# An antibody Fv against a DDI1-type aspartic peptidase domain

The surface covered by this antibody runs from a short strand near the target's N-terminus across a helical stretch and its adjoining loops. The target is an aspartic peptidase DDI1-type domain-containing protein from Ensete ventricosum, possibly just one domain of it. All structures and effects described here come from computation, not measurement.

Target sequence: MVVTACITNSYVKCIMIDIGSSIDILYLDAFHELGMTNRDLIPMTSTLTGFTDDAITPEGVATLPVTFGDEPRIKTLMVHFMVVDLPSAYNVIIGRPTLNKLRAIVSTDHRSMKFPTSAGPGEIKNDPRELR

Starting Fv: VH: DVQLQESGPSLVKPSQTLSLTCSVTGDSIASRAWSWIRKFPGNRLEYMGYVDFIGNTYYNPSLKSRISITRDTSKNQYYLDLNSVTTEDTATYYCANGSLSYWGQGTLVTVSA VL: DIVLTQSPATLSVTPGNSVSLSCRASQSIEKYLHWYQQKSHESPRLLIKYASTLLSGIPSRFSGSGSGTDFTLSINSVETEDFGMYFCQQTDDKPLTFGGGTKLEIK

Here is the predicted structure of the unmutated complex.
């Protein structure tokens, strides 16, 4: 499921919602487009917390605010992104850590995600992907 | 696609304020950081500063007391003001996005009596 | 500020030959080094990001290598449209800084 969300007050397209992912990922190309520098990364140790793709060599961790939904039904979370230098059609992968914090219910059949907000249930539907 | 275009005077007298406008199309200026860079005679590039998407600014310490970067989200424009210019401020001025991947065409500003 | 030193200042080459341009940083910038081309009367054009990642639409004869303090831009079989200025630029820390440039000119 592909969505658009606001990361550090920038609207970021091509976000993959992946309930199969044990981590939240920010691709280095998207990190660059956000205007971030190496100083914005917390260096990683060689140990990953419980999961990895053997092909991933992380640059570090960036902790960024992410706002889901549209006013008035929004939720903002601090997301710990593993920043990776890999080619991807996506800018971001939102995995189980963030989906659990959001208390999201993802329907692949309806291509939608629902989550509680202070103003009532929020919903994000699959956003048509722009062809690259 | 994102496009940027600088506008403003090509000649400024010493001690005056240099004022430039960057007009942005193809993206909202509220969604990104936007930068000013200048190129001196002799091909030296200097990063001047940015305004971010919530209106906060960063200025190169070499310019901090003289520089101001502002924006008008309703016009989709952002601005450079450089106070108290001297002939050493003669340069081509560029606007660009935060990652410096999209640049305007550049505008030459000459500071001369 | 992080100083980037480019060498040589001018590089003369016959089209069809290959060249390498050097950029050296005053401290480690890991891979946070980018390469720009600027032809006469044009704006800088980003060629390579993060030392070695070629941007879409840039010919495959361009490549980048290096990490830490020593970086190289290579052009295999230089073409006539490649002549101009080349700058390195870093995003390790603020202020963002550029190298002094290398002029690539016809021999």
């Amino acid at each position: 499921m592909v969505v658009t969300a606001c990361i550090t007050n920038s609207y970021v397209k091509c976000i993959m919602i992946d309930i199969g992912s044990s981590i939240d990922i920010l691709y280095l190309d998207a990190f660059h487009e956000l205007g971030m520098t190496n100083r914005d990364l917390i260096p990683m140790t060689s140990t990953l917390t419980g999961f990895t793709d053997d092909a991933i060599t992380p640059e570090g961790v960036a902790t960024l605010p992410v706002t889901f939904g549209d006013e008035p039904r929004i939720k903002t979370l601090m997301v710990h992104f593993m920043v990776v230098d890999l080619p991807s059609a996506y800018n971001v992968i939102i995995g189980r850590p963030t989906l659990n914090k959001l208390r999201a219910i993802v329907s692949t059949d309806h291509r939608s995600m629902k989550f509680p907000t202070s103003a009532g249930p929020g919903e994000i539907k699959n956003d048509p992907r722009e062809l690259r | 696609d994102v496009q940027l275009q600088e506008s403003g005077p090509s000649l400024v007298k010493p001690s005056q304020t240099l004022s430039l406008t960057c007009s942005v199309t193809g993206d909202s200026i509220a969604s990104r950081a936007w930068s000013w860079i200048r190129k001196f005679p002799g091909n030296r590039l200097e990063y001047m500063g940015y305004v971010d998407f919530i209106g906060n600014t960063y200025y190169n310490p070499s310019l901090k007391s003289r520089i101001s970067i502002t924006r008008d989200t309703s016009k989709n424009q952002y601005y450079l003001d450089l106070n108290s210019v001297t002939t050493e401020d003669t340069a081509t001025y560029y606007c660009a996005n935060g990652s410096l991947s999209y640049w305007g065409q550049g505008t030459l500003v000459t500071v001369s009596a | 500020d992080i100083v980037l030193t480019q060498s040589p200042a001018t590089l003369s080459v016959t089209p069809g030959n290959s060249v390498s341009l050097s950029c050296r940083a005053s401290q480690s910038i890991e891979k946070y080094l980018h390469w720009y081309q600027q032809k006469s009367h044009e704006s800088p054009r980003l060629l390579i990001k993060y030392a070695s990642t070629l941007l879409s639409g840039i010919p495959s004869r361009f490549s980048g290598s290096g990490s830490g303090t020593d970086f190289t831009l290579s052009i295999n079989s230089v073409e006539t449209e490649d002549f101009g200025m080349y700058f390195c630029q870093q995003t390790d820390d603020k202020p963002l800084t550029f190298g002094g440039g290398t002029k690539l000119e016809i021999k």

Binder residues carry H: or L: for the heavy or light chain, numbered sequentially along each; target residues have no prefix. Each step modifies the baseline, the best design so far.

## The light chain around Asn38 and the acidic patch

Step 1 combines L:E30S, L:K31Y, L:T53R and L:T91S. In CDR-L1, L:Glu30 hydrogen-bonds to Asn38, and L:Lys31 forms salt bridges with Glu59 and Asp85. L:Thr91 in CDR-L3 pairs its backbone with that of Asn38, while L:Thr53 in CDR-L2 has no stable partner.

Relative to the baseline, these substitutions greatly weaken the predicted association and are dropped. No reliable pose emerges, though removing the lysine's charge from beside two carboxylates is a plausible cost.

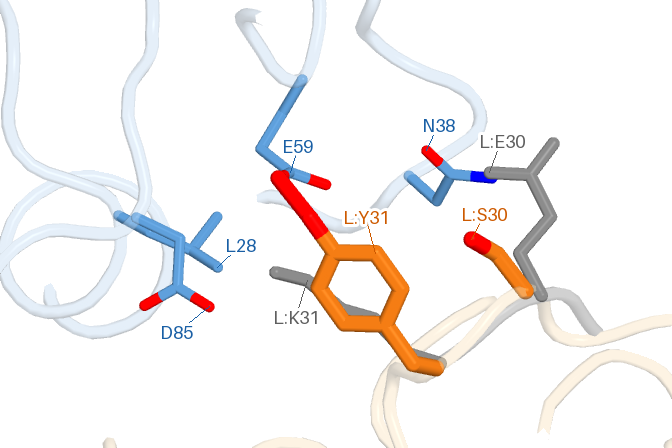
L:K31Y and L:E30S near Asn38, Glu59 and Asp85, with old side chains gray, new ones orange and target residues blue. Throughout, dashed lines are the polar contacts of just the one model drawn; the text follows the consensus of the predictions, so the two can differ.

Step 2 makes H:I54D, H:G98N, L:Y50A and L:T91Y. H:Ile54 has no lasting contact, H:Gly98 grazes Gly35, L:Tyr50 rests on Leu28 and His32, and L:Thr91 holds the Asn38 backbone.

The variant shows sharply reduced predicted binding and is discarded. Its placement is uncertain, but alanine may leave a gap over Leu28, and tyrosine may crowd position L:91.

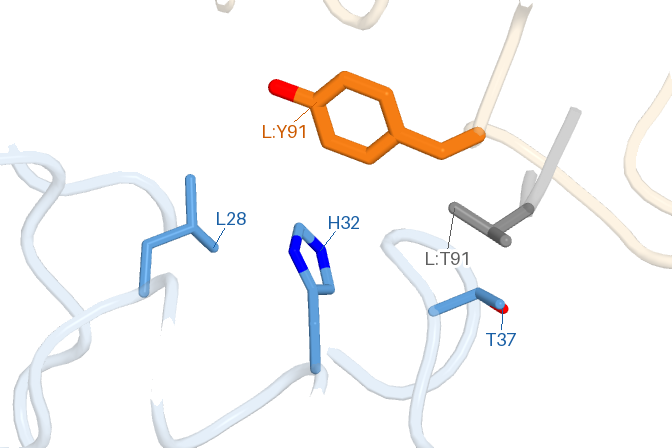
L:T91Y beside Leu28, His32 and Thr37.

Step 3 pairs L:E30R with L:T53R, replacing the Asn38 hydrogen-bond partner and the unengaged threonine.

The change seems to hurt predicted binding badly, so the starting design stays. No convincing pose forms, although arginine at L:53 might seem suited to nearby Asp29 and Asp85. As in step 1, L:Glu30 changes too, so the two positions cannot be judged separately.

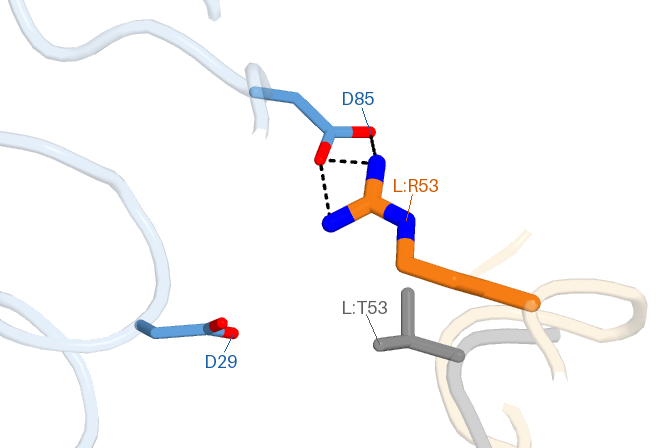
L:T53R near Asp29 and Asp85.

## The helical face at Leu28 and His32

Step 4 introduces L:Y50F and L:T53D in CDR-L2, where the tyrosine covers Leu28 and His32 and the threonine lies free.

This binder is predicted to be tighter and becomes the baseline. L:Phe50 keeps the same packing, and H:Ser99 gains a hydrogen bond to Glu33, while framework L:Lys49 leaves His32. L:Asp53 sits near the like charges of Asp29 and Asp85, so the contacts do not readily explain the gain.

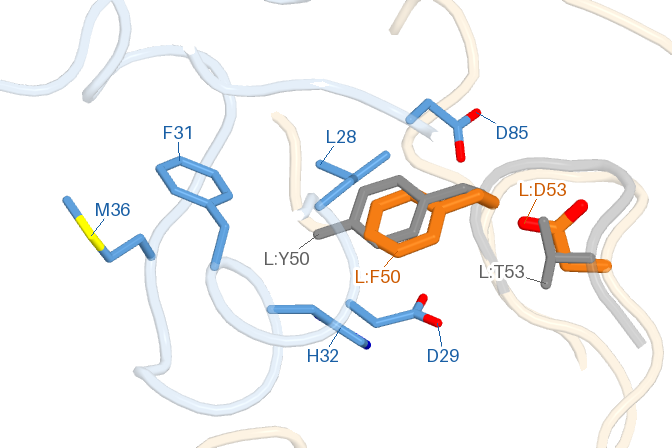
L:Y50F and L:T53D beside Leu28, Asp29, His32 and Asp85.

Step 5 makes L:Y32W and L:L96R. The CDR-L1 tyrosine now lies against Asn38 and hydrogen-bonds to Glu59; the CDR-L3 leucine only brushes Thr37.

The pair strengthens the modelled association and is carried forward. L:Trp32 spreads over Leu28, Phe31, Thr37, Asn38 and Leu41 and hydrogen-bonds to Asn38, while L:Arg96 reaches the Gly35 backbone. L:Thr91 gains a hydrogen bond to His32, and H:Ser31 loses one to Ser10. The larger ring probably fills a partly hydrophobic hollow, though the arginine may contribute as well.

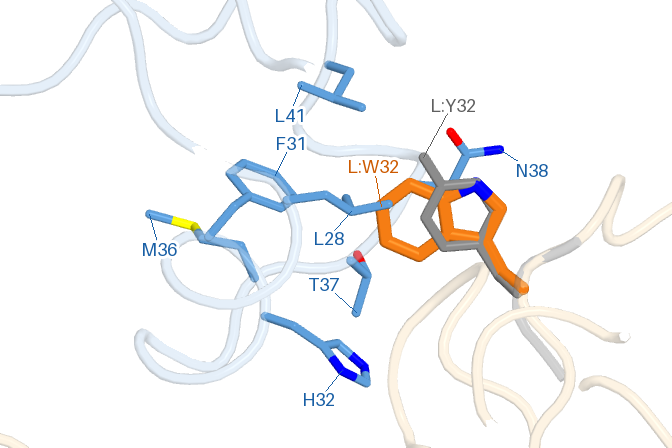
L:Y32W among Leu28, Phe31, Thr37, Asn38 and Leu41.

## CDR-L3 at Asn38 and Arg39

Step 6 combines L:Q27G and L:D92M. L:Gln27 skims Arg39. L:Asp92 bonds to the backbones of Asn38 and Arg39, adds a further hydrogen bond to Asn38, and forms a salt bridge with Arg39.

The variant shows much poorer predicted binding and is set aside. L:Gly27 touches nothing consistently, and L:Met92 retains only packing on Asn38 and the Arg39 backbone bond. L:Glu30 and L:Trp32 also lose their bonds to Asn38, suggesting that the aspartate supports a wider polar network.

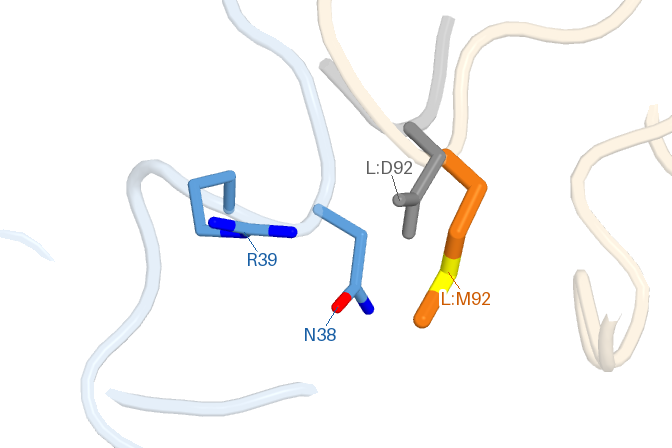
L:D92M beside Asn38 and Arg39.

## The heavy chain along the strand

Step 7 makes H:S31F in CDR-H1 and H:D52H in CDR-H2. The serine just reaches Tyr11, and the aspartate has no steady partner.

The change seems to help predicted binding, and both substitutions join the baseline. H:Phe31 lies on Tyr11 and Lys13; H:His52 meets Thr8 and Asn9 and hydrogen-bonds to the Leu34 backbone. H:Phe53 loses packing on Ser10, but H:Asp27 gains a salt bridge with Lys13, and H:Ala30 and H:Arg32 form backbone hydrogen bonds with Tyr11 and Ser10. Together the rings appear to seat the heavy chain against the strand.

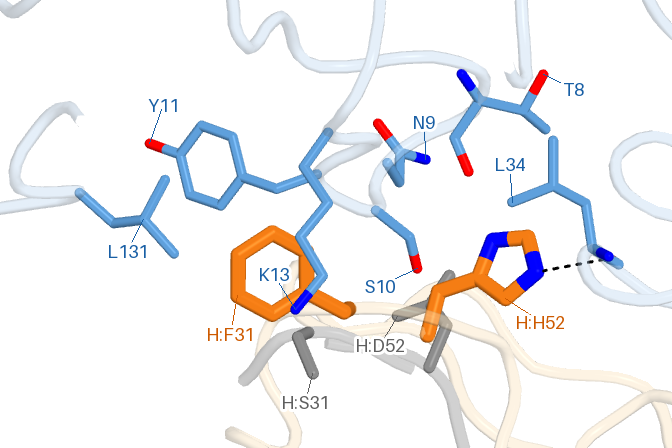
H:S31F and H:D52H near Thr8, Asn9, Tyr11, Lys13 and Leu34.

Step 8 brings H:F53V, H:I54L, H:S99P and L:F50M. H:Phe53 packs on Tyr11 and bonds through backbone to Asn9 and Ser10, as H:Ile54 does to Asn9. H:Ser99 in CDR-H3 hydrogen-bonds to Glu33, and L:Phe50 covers Leu28 and His32.

This binder is expected to be far looser and is not kept. The heavy-chain replacements still touch the target but lose those hydrogen bonds; proline has neither a hydroxyl nor a backbone NH to offer. L:Met50 trades His32 for Glu59. New bonds from H:Ala33 and H:His52 apparently cannot offset this and the loss of step 7's added CDR-H1 links.

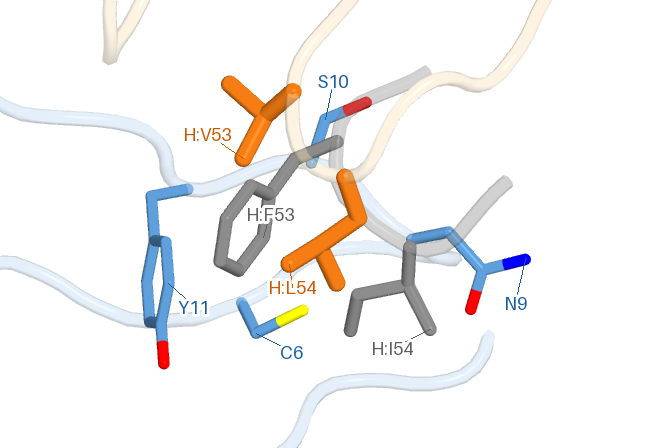
H:F53V and H:I54L beside Asn9, Ser10 and Tyr11.

## Leu34, Gly35 and the neighboring hollow

Step 9 pairs H:H52G with L:R96K. The histidine touches Thr8 and Asn9 and bonds to Leu34; the arginine both packs on Gly35 and bonds to its backbone.

The substitutions weaken the computed association, leaving the baseline in place. L:Lys96 preserves the Gly35 bond without the packing, whereas H:Gly52 hardly reaches Asn9. Backbone bonds from CDR-H1 to Ser10, Tyr11 and Glu33 disappear, so the histidine may brace that neighboring loop.

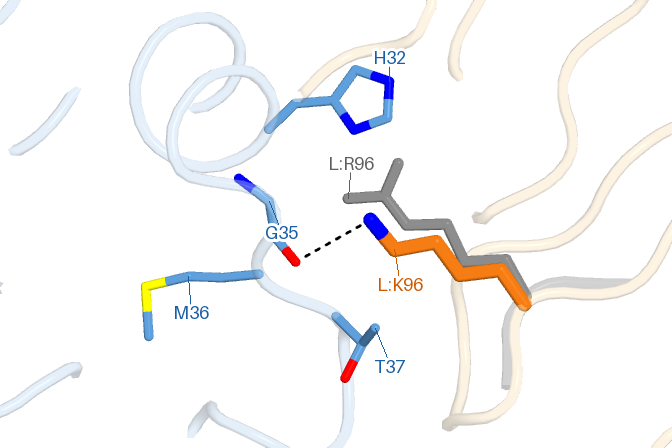
L:R96K near His32, Gly35 and Thr37.

Step 10 combines H:F31V, H:A33I, H:N97T and L:W32M. H:Phe31 covers Tyr11 and Lys13, H:Ala33 bonds to the Glu33 backbone and touches Leu34, H:Asn97 hydrogen-bonds to Glu33, and L:Trp32 occupies the hollow.

The variant shows greatly reduced predicted binding and is dropped. With no dependable pose the cause is uncertain, but two broad aromatic surfaces are lost, and isoleucine may be too bulky so near the target's backbone.

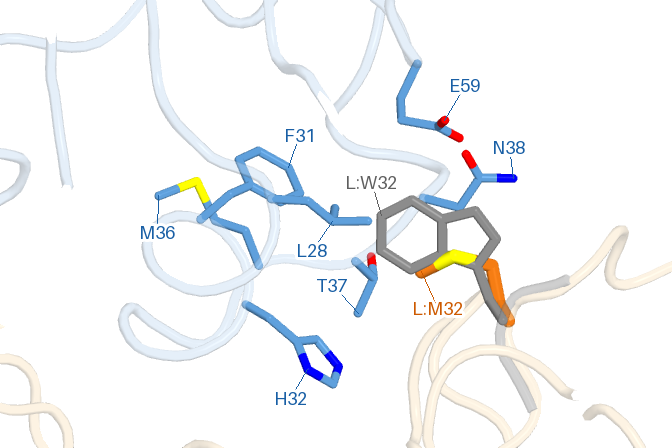
L:W32M, laid onto the baseline's pose, near Leu28, Phe31, Thr37 and Asn38.

Step 11 makes H:H52T and L:W32F, replacing the histidine that bonds to Leu34 and the tryptophan that spans Leu28 to Leu41.

The change seems to hurt modelled binding considerably and is not adopted. L:Phe32 reaches only Leu28 and Asn38 and has no ring NH to donate. H:Thr52 touches only Asn9, and CDR-H1 loses contacts with Ser10, Glu33 and Leu34. Both replacements seem too small for their sites.

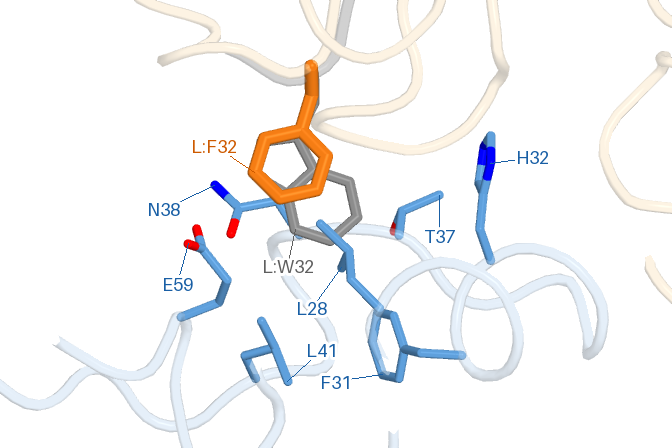
L:W32F beside Leu28, Phe31, Asn38 and Leu41.

## Between the strand and the helix

Step 12 introduces H:D27S, H:A30M, H:R32Y and H:I54S. H:Asp27 forms a salt bridge with Lys13, and H:Arg32 one with Glu33. H:Ala30, H:Arg32 and H:Ile54 make backbone bonds with Tyr11, Ser10 and Asn9, respectively.

This binder is predicted to be tighter and becomes the baseline, despite losing both salt bridges. H:Tyr32 packs on Val12, Glu33 and Leu34, hydrogen-bonds to Asn91 and adds a backbone bond to Tyr11. H:Met30 leans on Tyr11, H:Ser54 adds hydrogen bonds to Asn9, and H:Ser27 lies free. Elsewhere, L:Lys94 gains a bond to Gly35, while H:Phe53 loses its bond to Asn9. Closer packing and new hydrogen bonds probably outweigh the lost charge pairs, though no single substitution can take the credit.

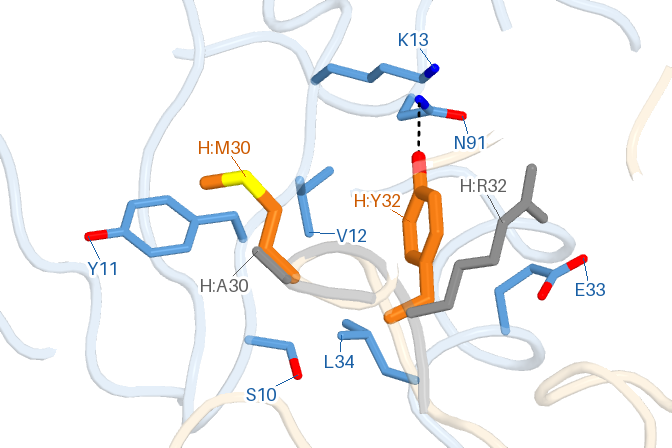
H:R32Y and H:A30M among Tyr11, Val12, Glu33, Leu34 and Asn91.

## His32, Asn38 and the flanking contacts

Step 13 pairs L:W32V with L:T91S. The tryptophan fills the hollow, while the threonine packs on and hydrogen-bonds to His32 and holds the Asn38 backbone.

Relative to the baseline, the pair greatly weakens the predicted association and is discarded. L:Val32 touches only Asn38, and L:Ser91 makes only glancing contacts. L:Glu30 leaves Asn38 and approaches the like-charged Glu59, and the heavy chain loses bonds to Asn9 and Ser10. Emptying the hollow may shift the whole Fv.

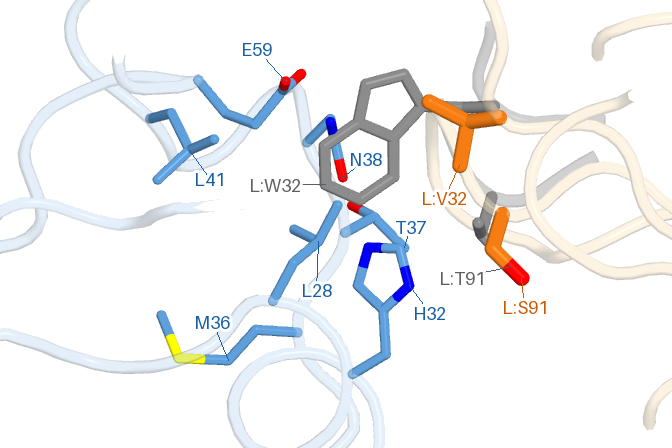
L:W32V and L:T91S near Leu28, His32, Asn38 and Leu41.

Step 14 combines H:H52N, L:K31R, L:F50Y and L:T91S. H:His52 now packs on Asn9 and Ser10 while bonding to Leu34. L:Lys31 pairs with Glu59 and Asp85, L:Phe50 covers Leu28 and His32, and L:Thr91 links His32 and Asn38.

The variant shows much lower predicted binding and is not retained. L:Arg31 and L:Ser91 preserve their predecessors' contacts, so serine at L:91 need not break them. L:Tyr50 exchanges packing on His32 for hydrogen bonds to Asp29 and His32. H:Asn52 keeps only Asn9, while H:Phe53 leaves Ser10 and H:Ala33 leaves Leu34, which suggests the heavy chain as the main source of the loss.

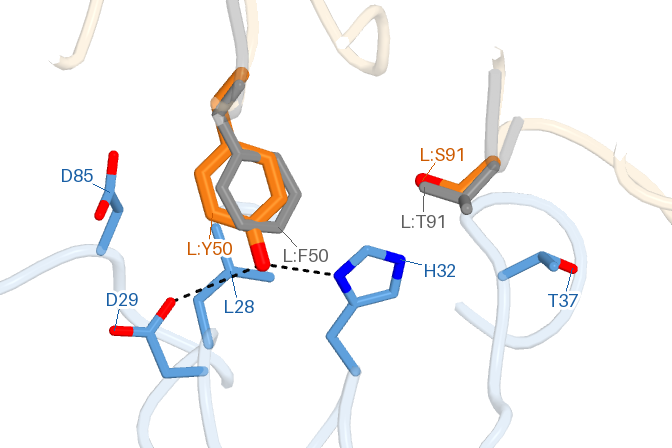
L:F50Y and L:T91S beside Leu28, Asp29 and His32.

Step 15 makes L:K49Y and L:D92Q. The framework lysine forms a salt bridge with Asp29, and the aspartate grips Asn38 and Arg39.

The change seems very damaging to predicted binding, and the baseline stands. No trustworthy pose results. Each substitution removes a complementary charge, a likely cost that echoes step 6.

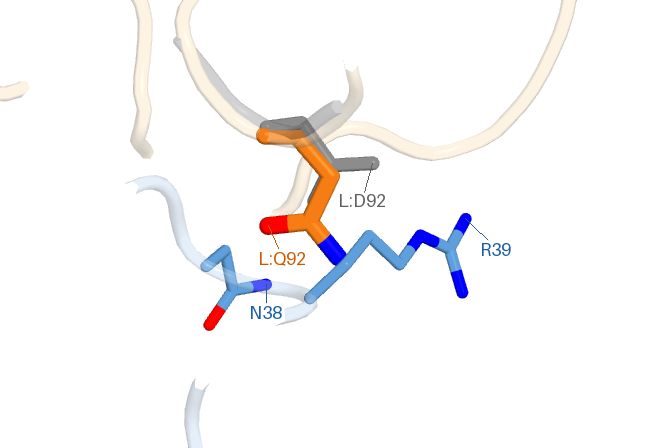
L:D92Q, laid onto the baseline's pose, beside Asn38 and Arg39.

Step 16 pairs H:H52N with L:K31Y, replacing the histidine between Asn9 and Leu34 and the lysine at Glu59 and Asp85.

This binder is expected to be far looser and is dropped. L:Tyr31 finds no stable partner, H:Asn52 again touches only Asn9, and H:Phe53 and H:Ser54 lose hydrogen bonds to Ser10 and Asn9. Both flanks of the interface appear to loosen.

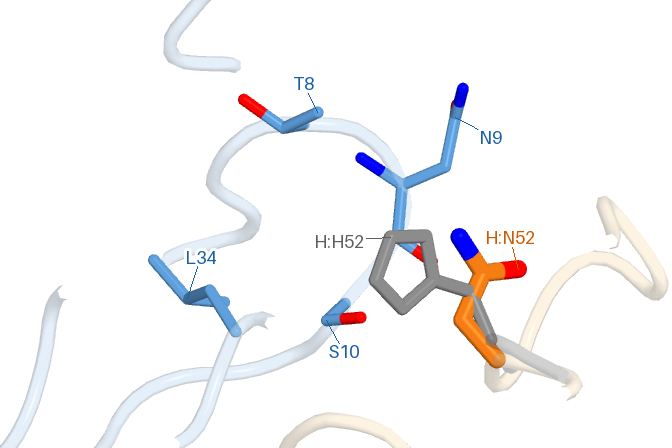
H:H52N near Thr8, Asn9, Ser10 and Leu34.

## What the target asks of a binder

The best design is that of step 12, with a confidently modelled interface and predicted binding far better than at the start. It carries H:D27S, H:A30M, H:S31F, H:R32Y, H:D52H, H:I54S, L:Y32W, L:Y50F, L:T53D and L:L96R.

Final Fv: VH: DVQLQESGPSLVKPSQTLSLTCSVTGSSIMFYAWSWIRKFPGNRLEYMGYVHFSGNTYYNPSLKSRISITRDTSKNQYYLDLNSVTTEDTATYYCANGSLSYWGQGTLVTVSA VL: DIVLTQSPATLSVTPGNSVSLSCRASQSIEKWLHWYQQKSHESPRLLIKFASDLLSGIPSRFSGSGSGTDFTLSINSVETEDFGMYFCQQTDDKPRTFGGGTKLEIK

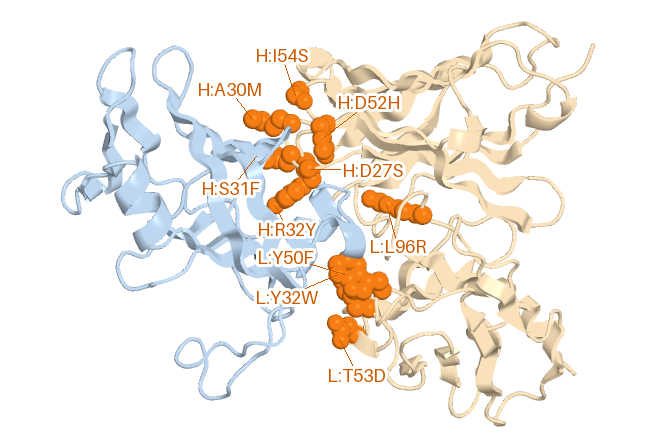
The final complex, with the target pale blue, the binder pale orange and side chains that differ from the start as orange spheres.

Because substitutions came in groups, preferences at single positions remain inferences. On the helical side, the predictions favor tryptophan at L:32 for the hollow, phenylalanine at L:50 over Leu28 and His32, and arginine at L:96 reaching Gly35. Around these they favor matched charges: L:Lys31 with Glu59 and Asp85, L:Lys49 with Asp29, and L:Asp92 with Arg39. L:Glu30 and L:Thr91 supply hydrogen bonds to Asn38.

Along the strand, they favor rings at H:31, H:32 and H:53, methionine at H:30, a small hydrogen-bonding residue at H:54, and histidine at H:52 spanning Asn9 and Leu34. The predictions argue against shrinking L:Trp32 or H:His52, neutralizing those light-chain charges, or disturbing the backbone hydrogen bonds from Asn9 to Tyr11.